Design review of a minibinder against heat shock protein beta-11

The target was heat shock protein beta-11 from Mytilus galloprovincialis, or possibly one domain of it.

Target sequence: MMNMSKVELASCNVRKLILEKSTDSEPLNFEPIKEIEINSHDGQLQSEEINLGNVQAQHLRVVIDSAYDHFAAVYRLHVDGTAAH

Starting minibinder sequence: PSERYEYDDGEVVVPKDRDLPVRLTYNLDEPPSPPRVEGPDGEPPEDLLSEEDVAAAREIARRYLQ

Here is the predicted structure of the unmutated complex.
């Protein structure tokens, strides 16, 4: 279990992105945290910094809900936070 | 103080918008670990990317991850 303060995400062609979390031991019962629309940059890499404050989770789910082009990609996920207990 | 955790230092390339939404699920206790990738029906996306799309996605990653 982690207390998340910030998520950093590198992506390409993602338009609408939804962050979800679950505190279950299995990846079930996800709840939305944040919804973001990313600006297009002609197929260039986008870096997003998403401040969460303090969100406790066992699982983080990144939902690619829509895209700008033929494909979308997620290249890297970093999470800043503290381990719970 | 806060620590930084890196989850999967690779690339996840998802097919065109007809296979969206795609869900990437990370277990926060297991860095570095690749996400589980699920399409709209809960199965991995099955759409075919052209060789050009795959090459484009990898070129972008190469520039960033050097």
């Amino acid at each position: 279990m982690m207390n998340m303060s910030k998520v950093e995400l590198a992506s390409c062609n993602v338009r609408k992105l939804i962050l979800e979390k679950s505190t279950d031991s299995e990846p079930l019962n996800f709840e939305p945290i944040k919804e973001i629309e990313i600006n297009s940059h002609d197929g260039q890499l986008q870096s997003e910094e998403i401040n969460l404050g303090n969100v406790q989770a066992q699982h983080l789910r990144v939902v690619i809900d829509s895209a700008y082009d033929h494909f979308a990609a997620v290249y890297r996920l970093h999470v800043d936070g503290t381990a719970a207990h | 103080p806060s620590e930084r955790y890196e989850y999967d230092d690779g690339e996840v390339v998802v097919p065109k918008d007809r296979d969206l939404p795609v869900r990437l699920t990370y277990n926060l206790d297991e860095p570095p670990s690749p996400p589980r990738v699920e399409g709209p029906d809960g199965e991995p996306p099955e759409d075919l990317l052209s060789e050009e799309d795959v090459a484009a996605a990898r070129e972008i990653a190469r520039r960033y991850l050097q």

All structures and effects on binding came from a predictive model, so they are plausible estimates and were not measured.

Round 1 made V22->I in the binder's third strand, where valine shared a backbone hydrogen bond with target I64. The mutation was predicted to be advantageous and entered the running best. Isoleucine kept that bond and added no contact. Both residues suit a strand, and the extra carbon may have improved local packing.

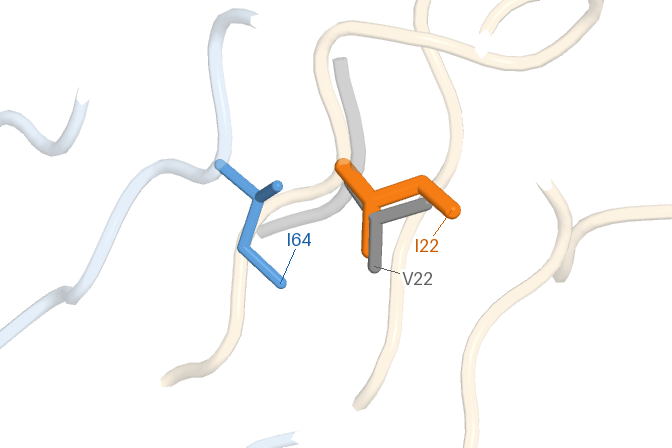
V22->I beside target I64, with the old side chain in gray, the new one in orange and the target in blue. Only one of the repeated predictions is pictured each time, with dashes for its possible hydrogen bonds; only those that persist from model to model count as bonds in the text.

Round 2 tried L65->E just past the binder's helix, where leucine lay against target L45, Y75 and R76. Predicted affinity decreased, and leucine stayed. Glutamate found no lasting partner, and binder V12 and K16 lost backbone bonds to target V74 and H70. The nearby arginine apparently could not compensate for the loss of nonpolar packing.

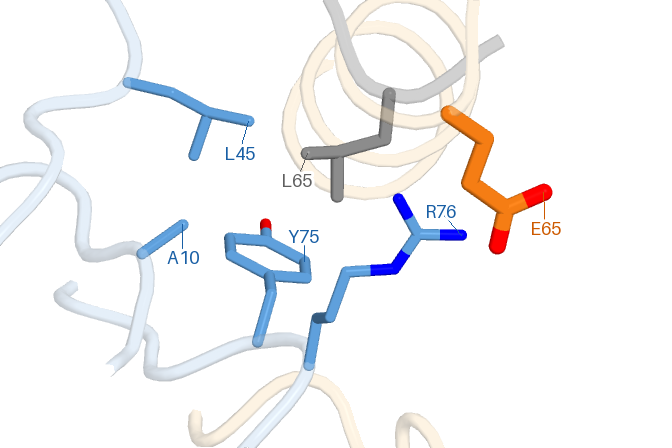
L65->E with target A10, L45, Y75 and R76.

Round 3 introduced Y26->F in the third strand. The tyrosine paired with the backbone of target L60 and touched V62 and L77. This design scored above the running best and replaced it. Phenylalanine preserved those contacts, while binder G10 gained a backbone bond to target Y75 and binder E11 lost contact with that residue. Such nonpolar surroundings probably suited a ring without a hydroxyl, which is costly to bury unpaired.

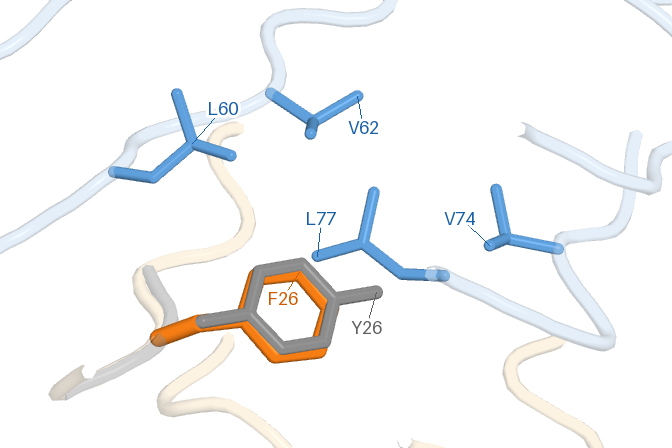
Y26->F among target L60, V62, V74 and L77.

Round 4 tested P15->A in the second strand, where proline only grazed target H70. The change was computed to be unfavorable and was dropped. Alanine, which has the amide hydrogen that proline lacks, formed a backbone bond with target A72, and binder V13 formed one with target V74. However, binder G10 lost its bond to target Y75, and binder D8 its salt bridge to target R76. Proline may have held the strand in a better overall alignment.

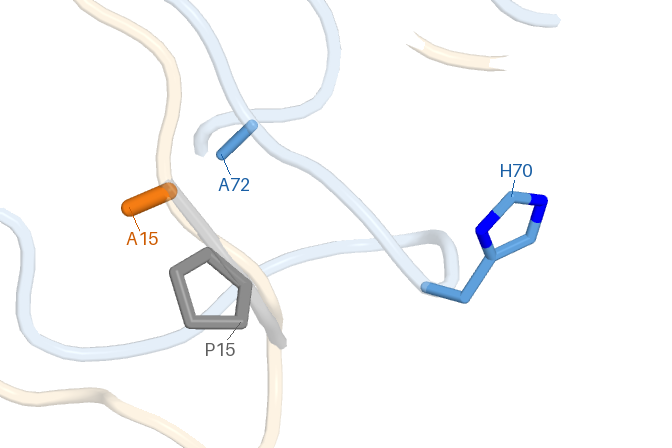
P15->A near target H70 and A72.

Round 5 placed L20->E in the loop before the third strand, where leucine rested on target I64 and S66. The variant was predicted to bind better and became the running best. Glutamate only brushed target I64 and D65, but binder K16 now contacted I64 and hydrogen bonded to the backbones of both, giving up target D69. The benefit may have been indirect, with glutamate making room for the lysine or helping to orient it.

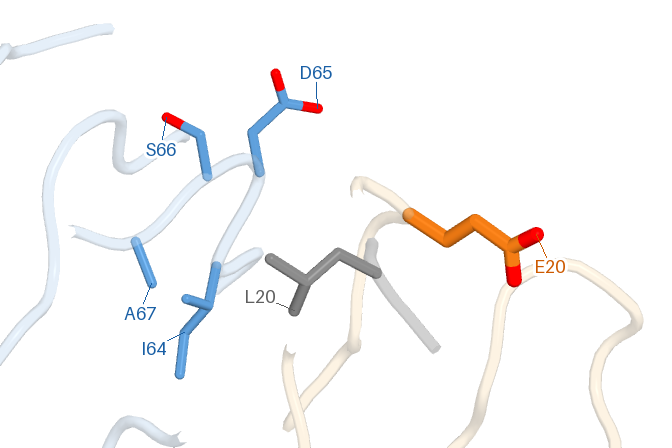
L20->E alongside target I64, D65, S66 and A67.

Round 6 made L28->M after the third strand. Leucine touched target M4, Q58 and L60 and had a backbone bond to Q58. The mutation was predicted to be tolerated, with no clear gain, so it was not adopted. Methionine kept the bond and lay against target M2, M4, A57, L60 and V79, while binder A57 lost contact with target F71. This largely nonpolar patch seemed to accept either side chain.

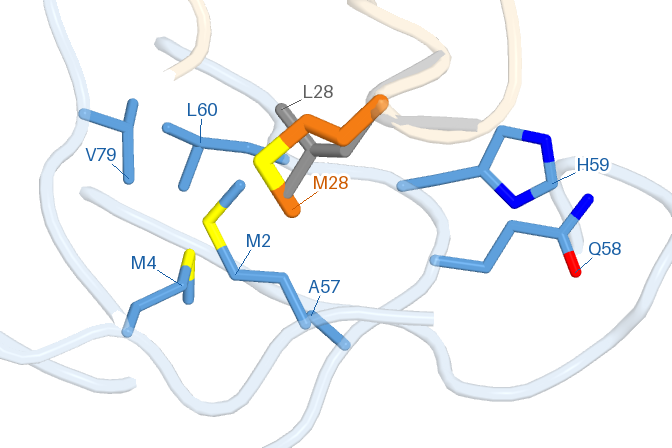
L28->M surrounded by target M2, M4, A57, Q58, H59, L60 and V79.

Round 7 tried E6->Q in the first strand, where glutamate leaned on target H78. It scored below the running best and was set aside. Glutamine still touched the histidine, but binder R4 lost its hydrogen bond to it. The negative charge may have helped position that neighboring arginine.

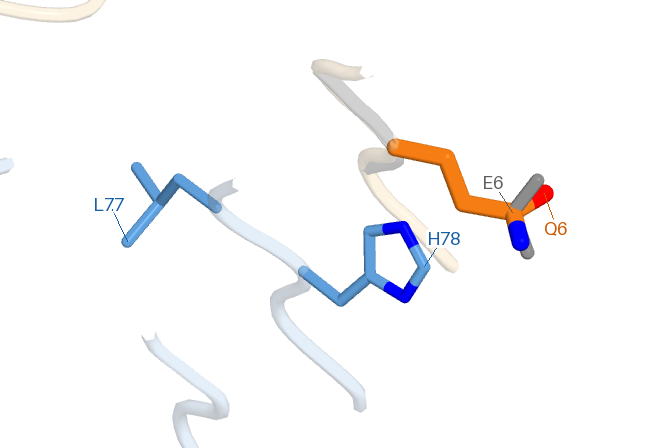
E6->Q next to target L77 and H78.

Round 8 introduced Y5->M in the same strand, where tyrosine made a backbone bond with target V79. Predicted affinity decreased sharply, and tyrosine was retained. Methionine held the bond and added packing against V79. Elsewhere some contacts formed, but binder E3, T25 and A56 parted from target M2, H59 and F71, respectively. These shifts did not readily explain so large a drop, though the ring may have supported the binder's own fold.

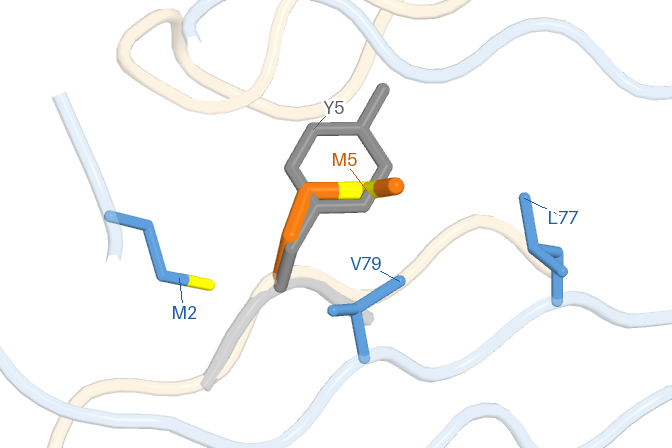
Y5->M with target M2, L77 and V79.

Round 9 tested L65->A, at the leucine that now covered target L45 and Y75. This was predicted to be strongly damaging and was discarded. Alanine made no persistent target contact, and binder K16 and A56 lost their hold on target I64 and F71, respectively. Together with round 2, this suggested that the position needed a side chain both nonpolar and long enough to reach the target.

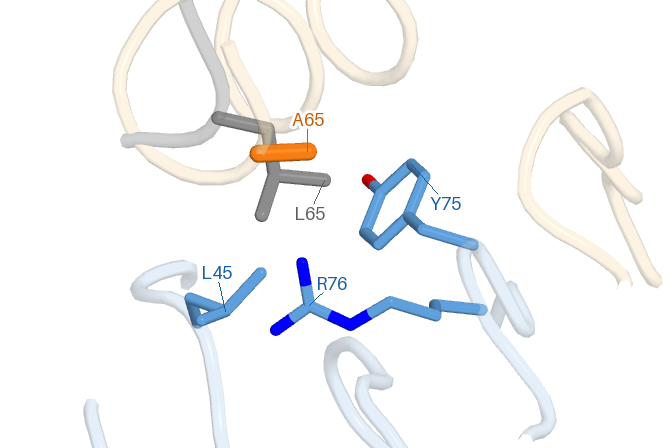
L65->A near target L45, Y75 and R76.

Round 10 put D29->Y in the loop after the third strand. Aspartate hydrogen bonded to the backbone of target M1 and touched Q58. The design was predicted to bind worse, so aspartate remained. Tyrosine kept those contacts, packed against target M1 and M2, and bonded to the M2 backbone. Meanwhile binder E3 lost contact with target M2, and binder R4 its packing against target D80. The bulky ring may have gained its contacts at the first strand's expense.

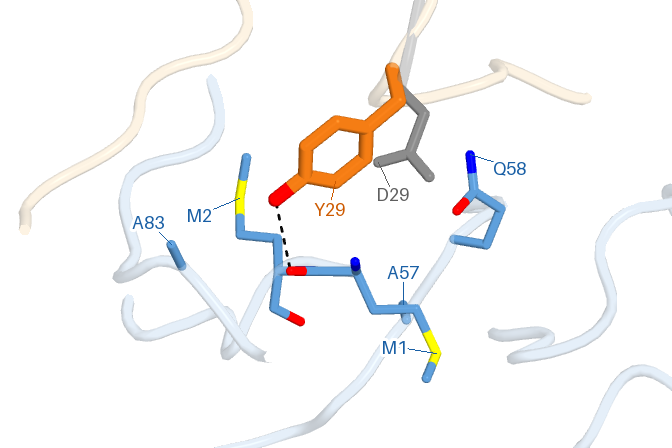
D29->Y among target M1, M2, A57, Q58 and A83.

Round 11 reversed a charge in the first strand with R4->E. Arginine had a hydrogen bond to target H78 and a salt bridge to D80. Predicted affinity was essentially unchanged, and the running best stood. Glutamate rested against H78, close to the like charge of D80, and binder E6 gained a hydrogen bond to H78 as binder D8 lost one. The salt bridge apparently contributed little, as is common for exposed charge pairs.

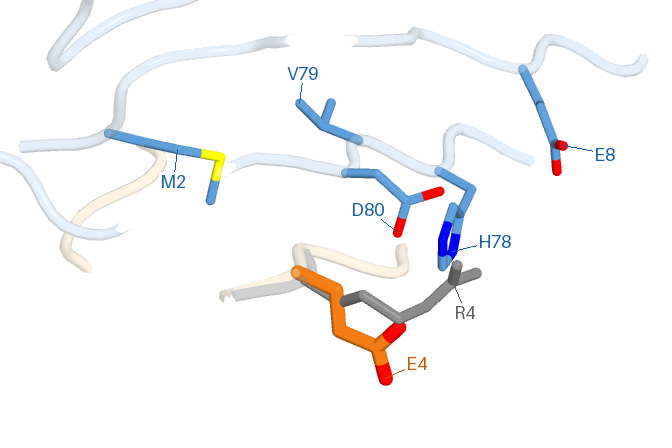
R4->E with target M2, E8, H78, V79 and D80.

Round 12 made V14->M in the second strand, where valine both packed against target A72 and paired with its backbone. The mutation was computed to be unfavorable and was not kept. Methionine lost both interactions and merely skimmed target H70 and F71. A compact, beta-branched residue probably fitted this strand pairing better than a long, flexible one.

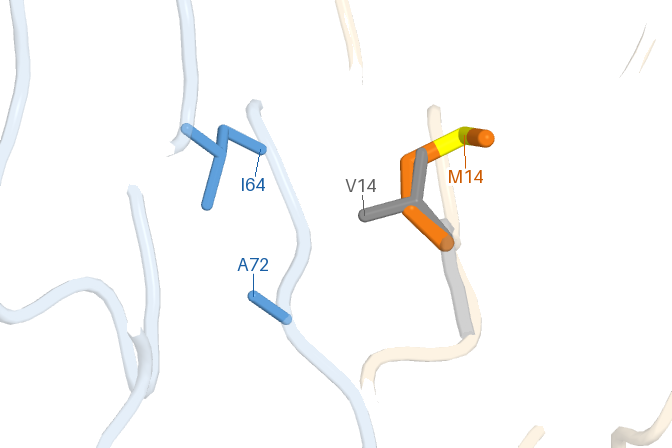
V14->M beside target I64 and A72.

Round 13 applied F26->Y, restoring the hydroxyl where phenylalanine touched target V62 and L77 and paired with the L60 backbone. The result scored below the running best, which kept phenylalanine. Tyrosine made the same local contacts, but binder P1, E3 and R4 lost interactions with target A83, M2 and D80, respectively. The agreement with round 3 strengthened the inference that this site preferred a wholly nonpolar ring.

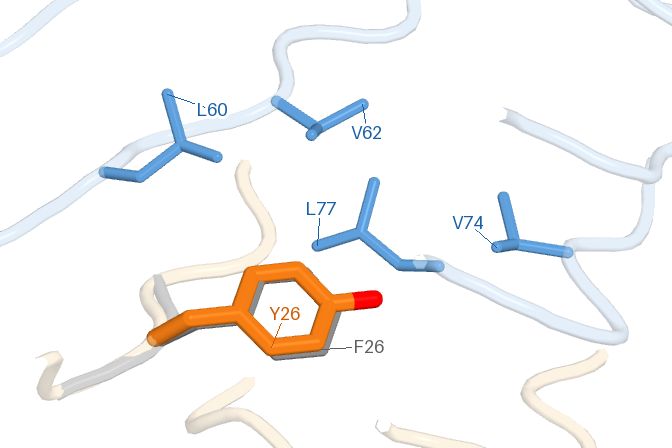
F26->Y among target L60, V62, V74 and L77.

Round 14 tried D9->E in the turn between the first two strands, where aspartate had only marginal contact with target Y75. Predicted affinity decreased, and the change was dropped. Glutamate had no stable target partner, and the contacts left the result unexplained. Aspartate often suits tight turns better, which may have mattered here.

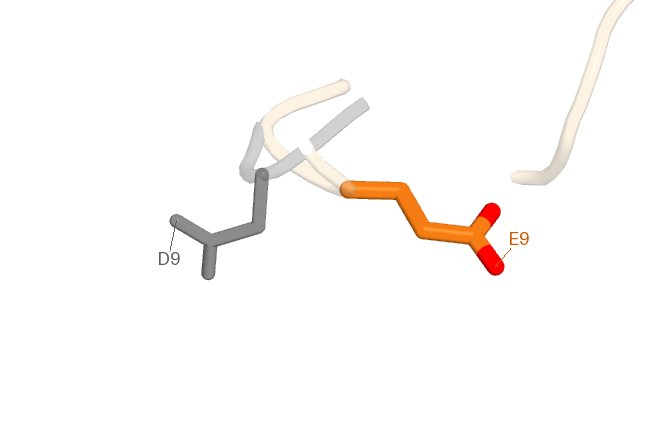
D9->E, with no target residue close enough to be drawn.

Round 15 tested R36->H in the fourth strand, where arginine just reached target P27. The mutation was predicted to be damaging, and arginine stayed. Histidine did not consistently touch the target. So small a change at the interface offered little explanation, and the cost may have arisen within the binder.

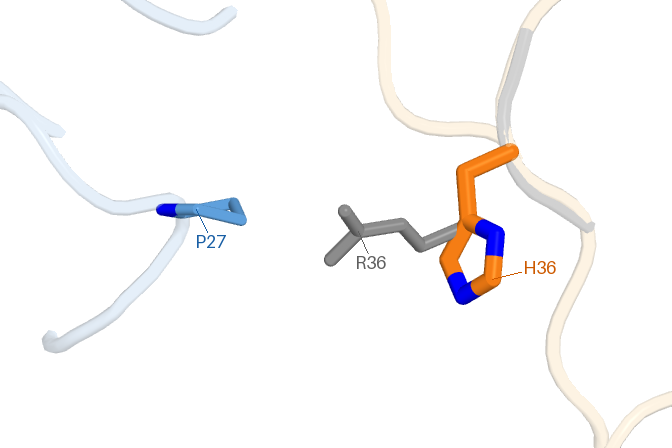
R36->H near target P27.

Round 16 placed P1->Y at the binder's N terminus, where proline shared a backbone bond with target A83. The variant scored level with the running best and was not adopted. Tyrosine kept the bond, although binder R4 lost its hydrogen bond to target H78. A contact made through the backbone presumably depended little on this side chain.

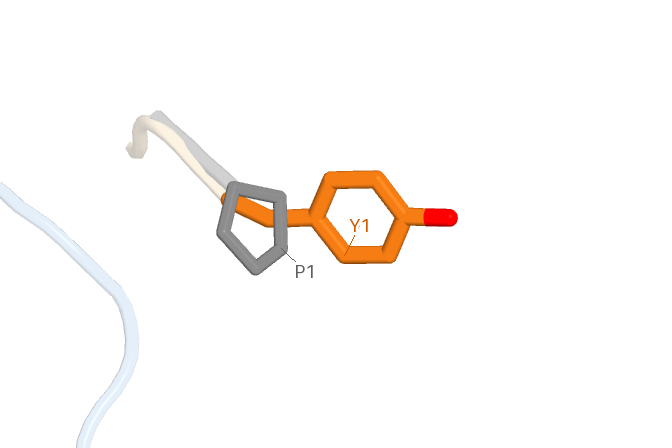
P1->Y, with no target residue near enough to be shown.

The best design overall carried L20->E, V22->I and Y26->F, and was predicted to bind far better than the start, with a confidently modelled interface.

Final sequence: PSERYEYDDGEVVVPKDRDEPIRLTFNLDEPPSPPRVEGPDGEPPEDLLSEEDVAAAREIARRYLQ

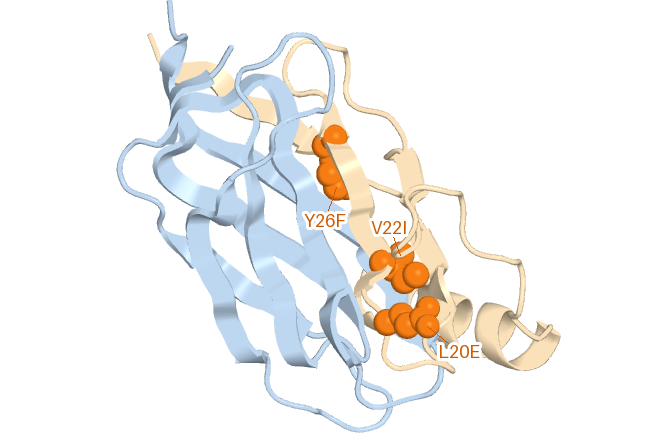
The whole final complex, with the target in pale blue, the binder in pale orange and the side chains changed from the start as orange spheres.

Taken together, the predictions favored a binder that paired its backbone along two stretches of the target. Binder E3, Y5, Y7, G10, V12, V14 and K16 followed the target from G81 back to H70, while binder I22, L24, F26 and L28 followed it from I64 back to Q58. Along these binder segments, the preferred side chains were tyrosine at 5, compact valine at 14, proline at 15, isoleucine at 22 and a ring without a hydroxyl at 26. Either leucine or methionine served at 28. Binder I60, A61, Y64 and L65, in and just after the helix, covered target L45 and Y75, and position 65 appeared to need a sizable hydrophobic residue.

Among the binder's polar positions, the predictions favored glutamate at 6 and 20, aspartate at 9 and 29, and arginine at 36, while positions 1 and 4 each tolerated a very different residue. They weighed most heavily against methionine at 5 and alanine at 65, and also against a negative charge at 65 or methionine at 14. Extra contacts at the mutated residue were a poor guide on their own, since those gained at 5, 15, 28 and 29 came with losses elsewhere and no increase in predicted affinity.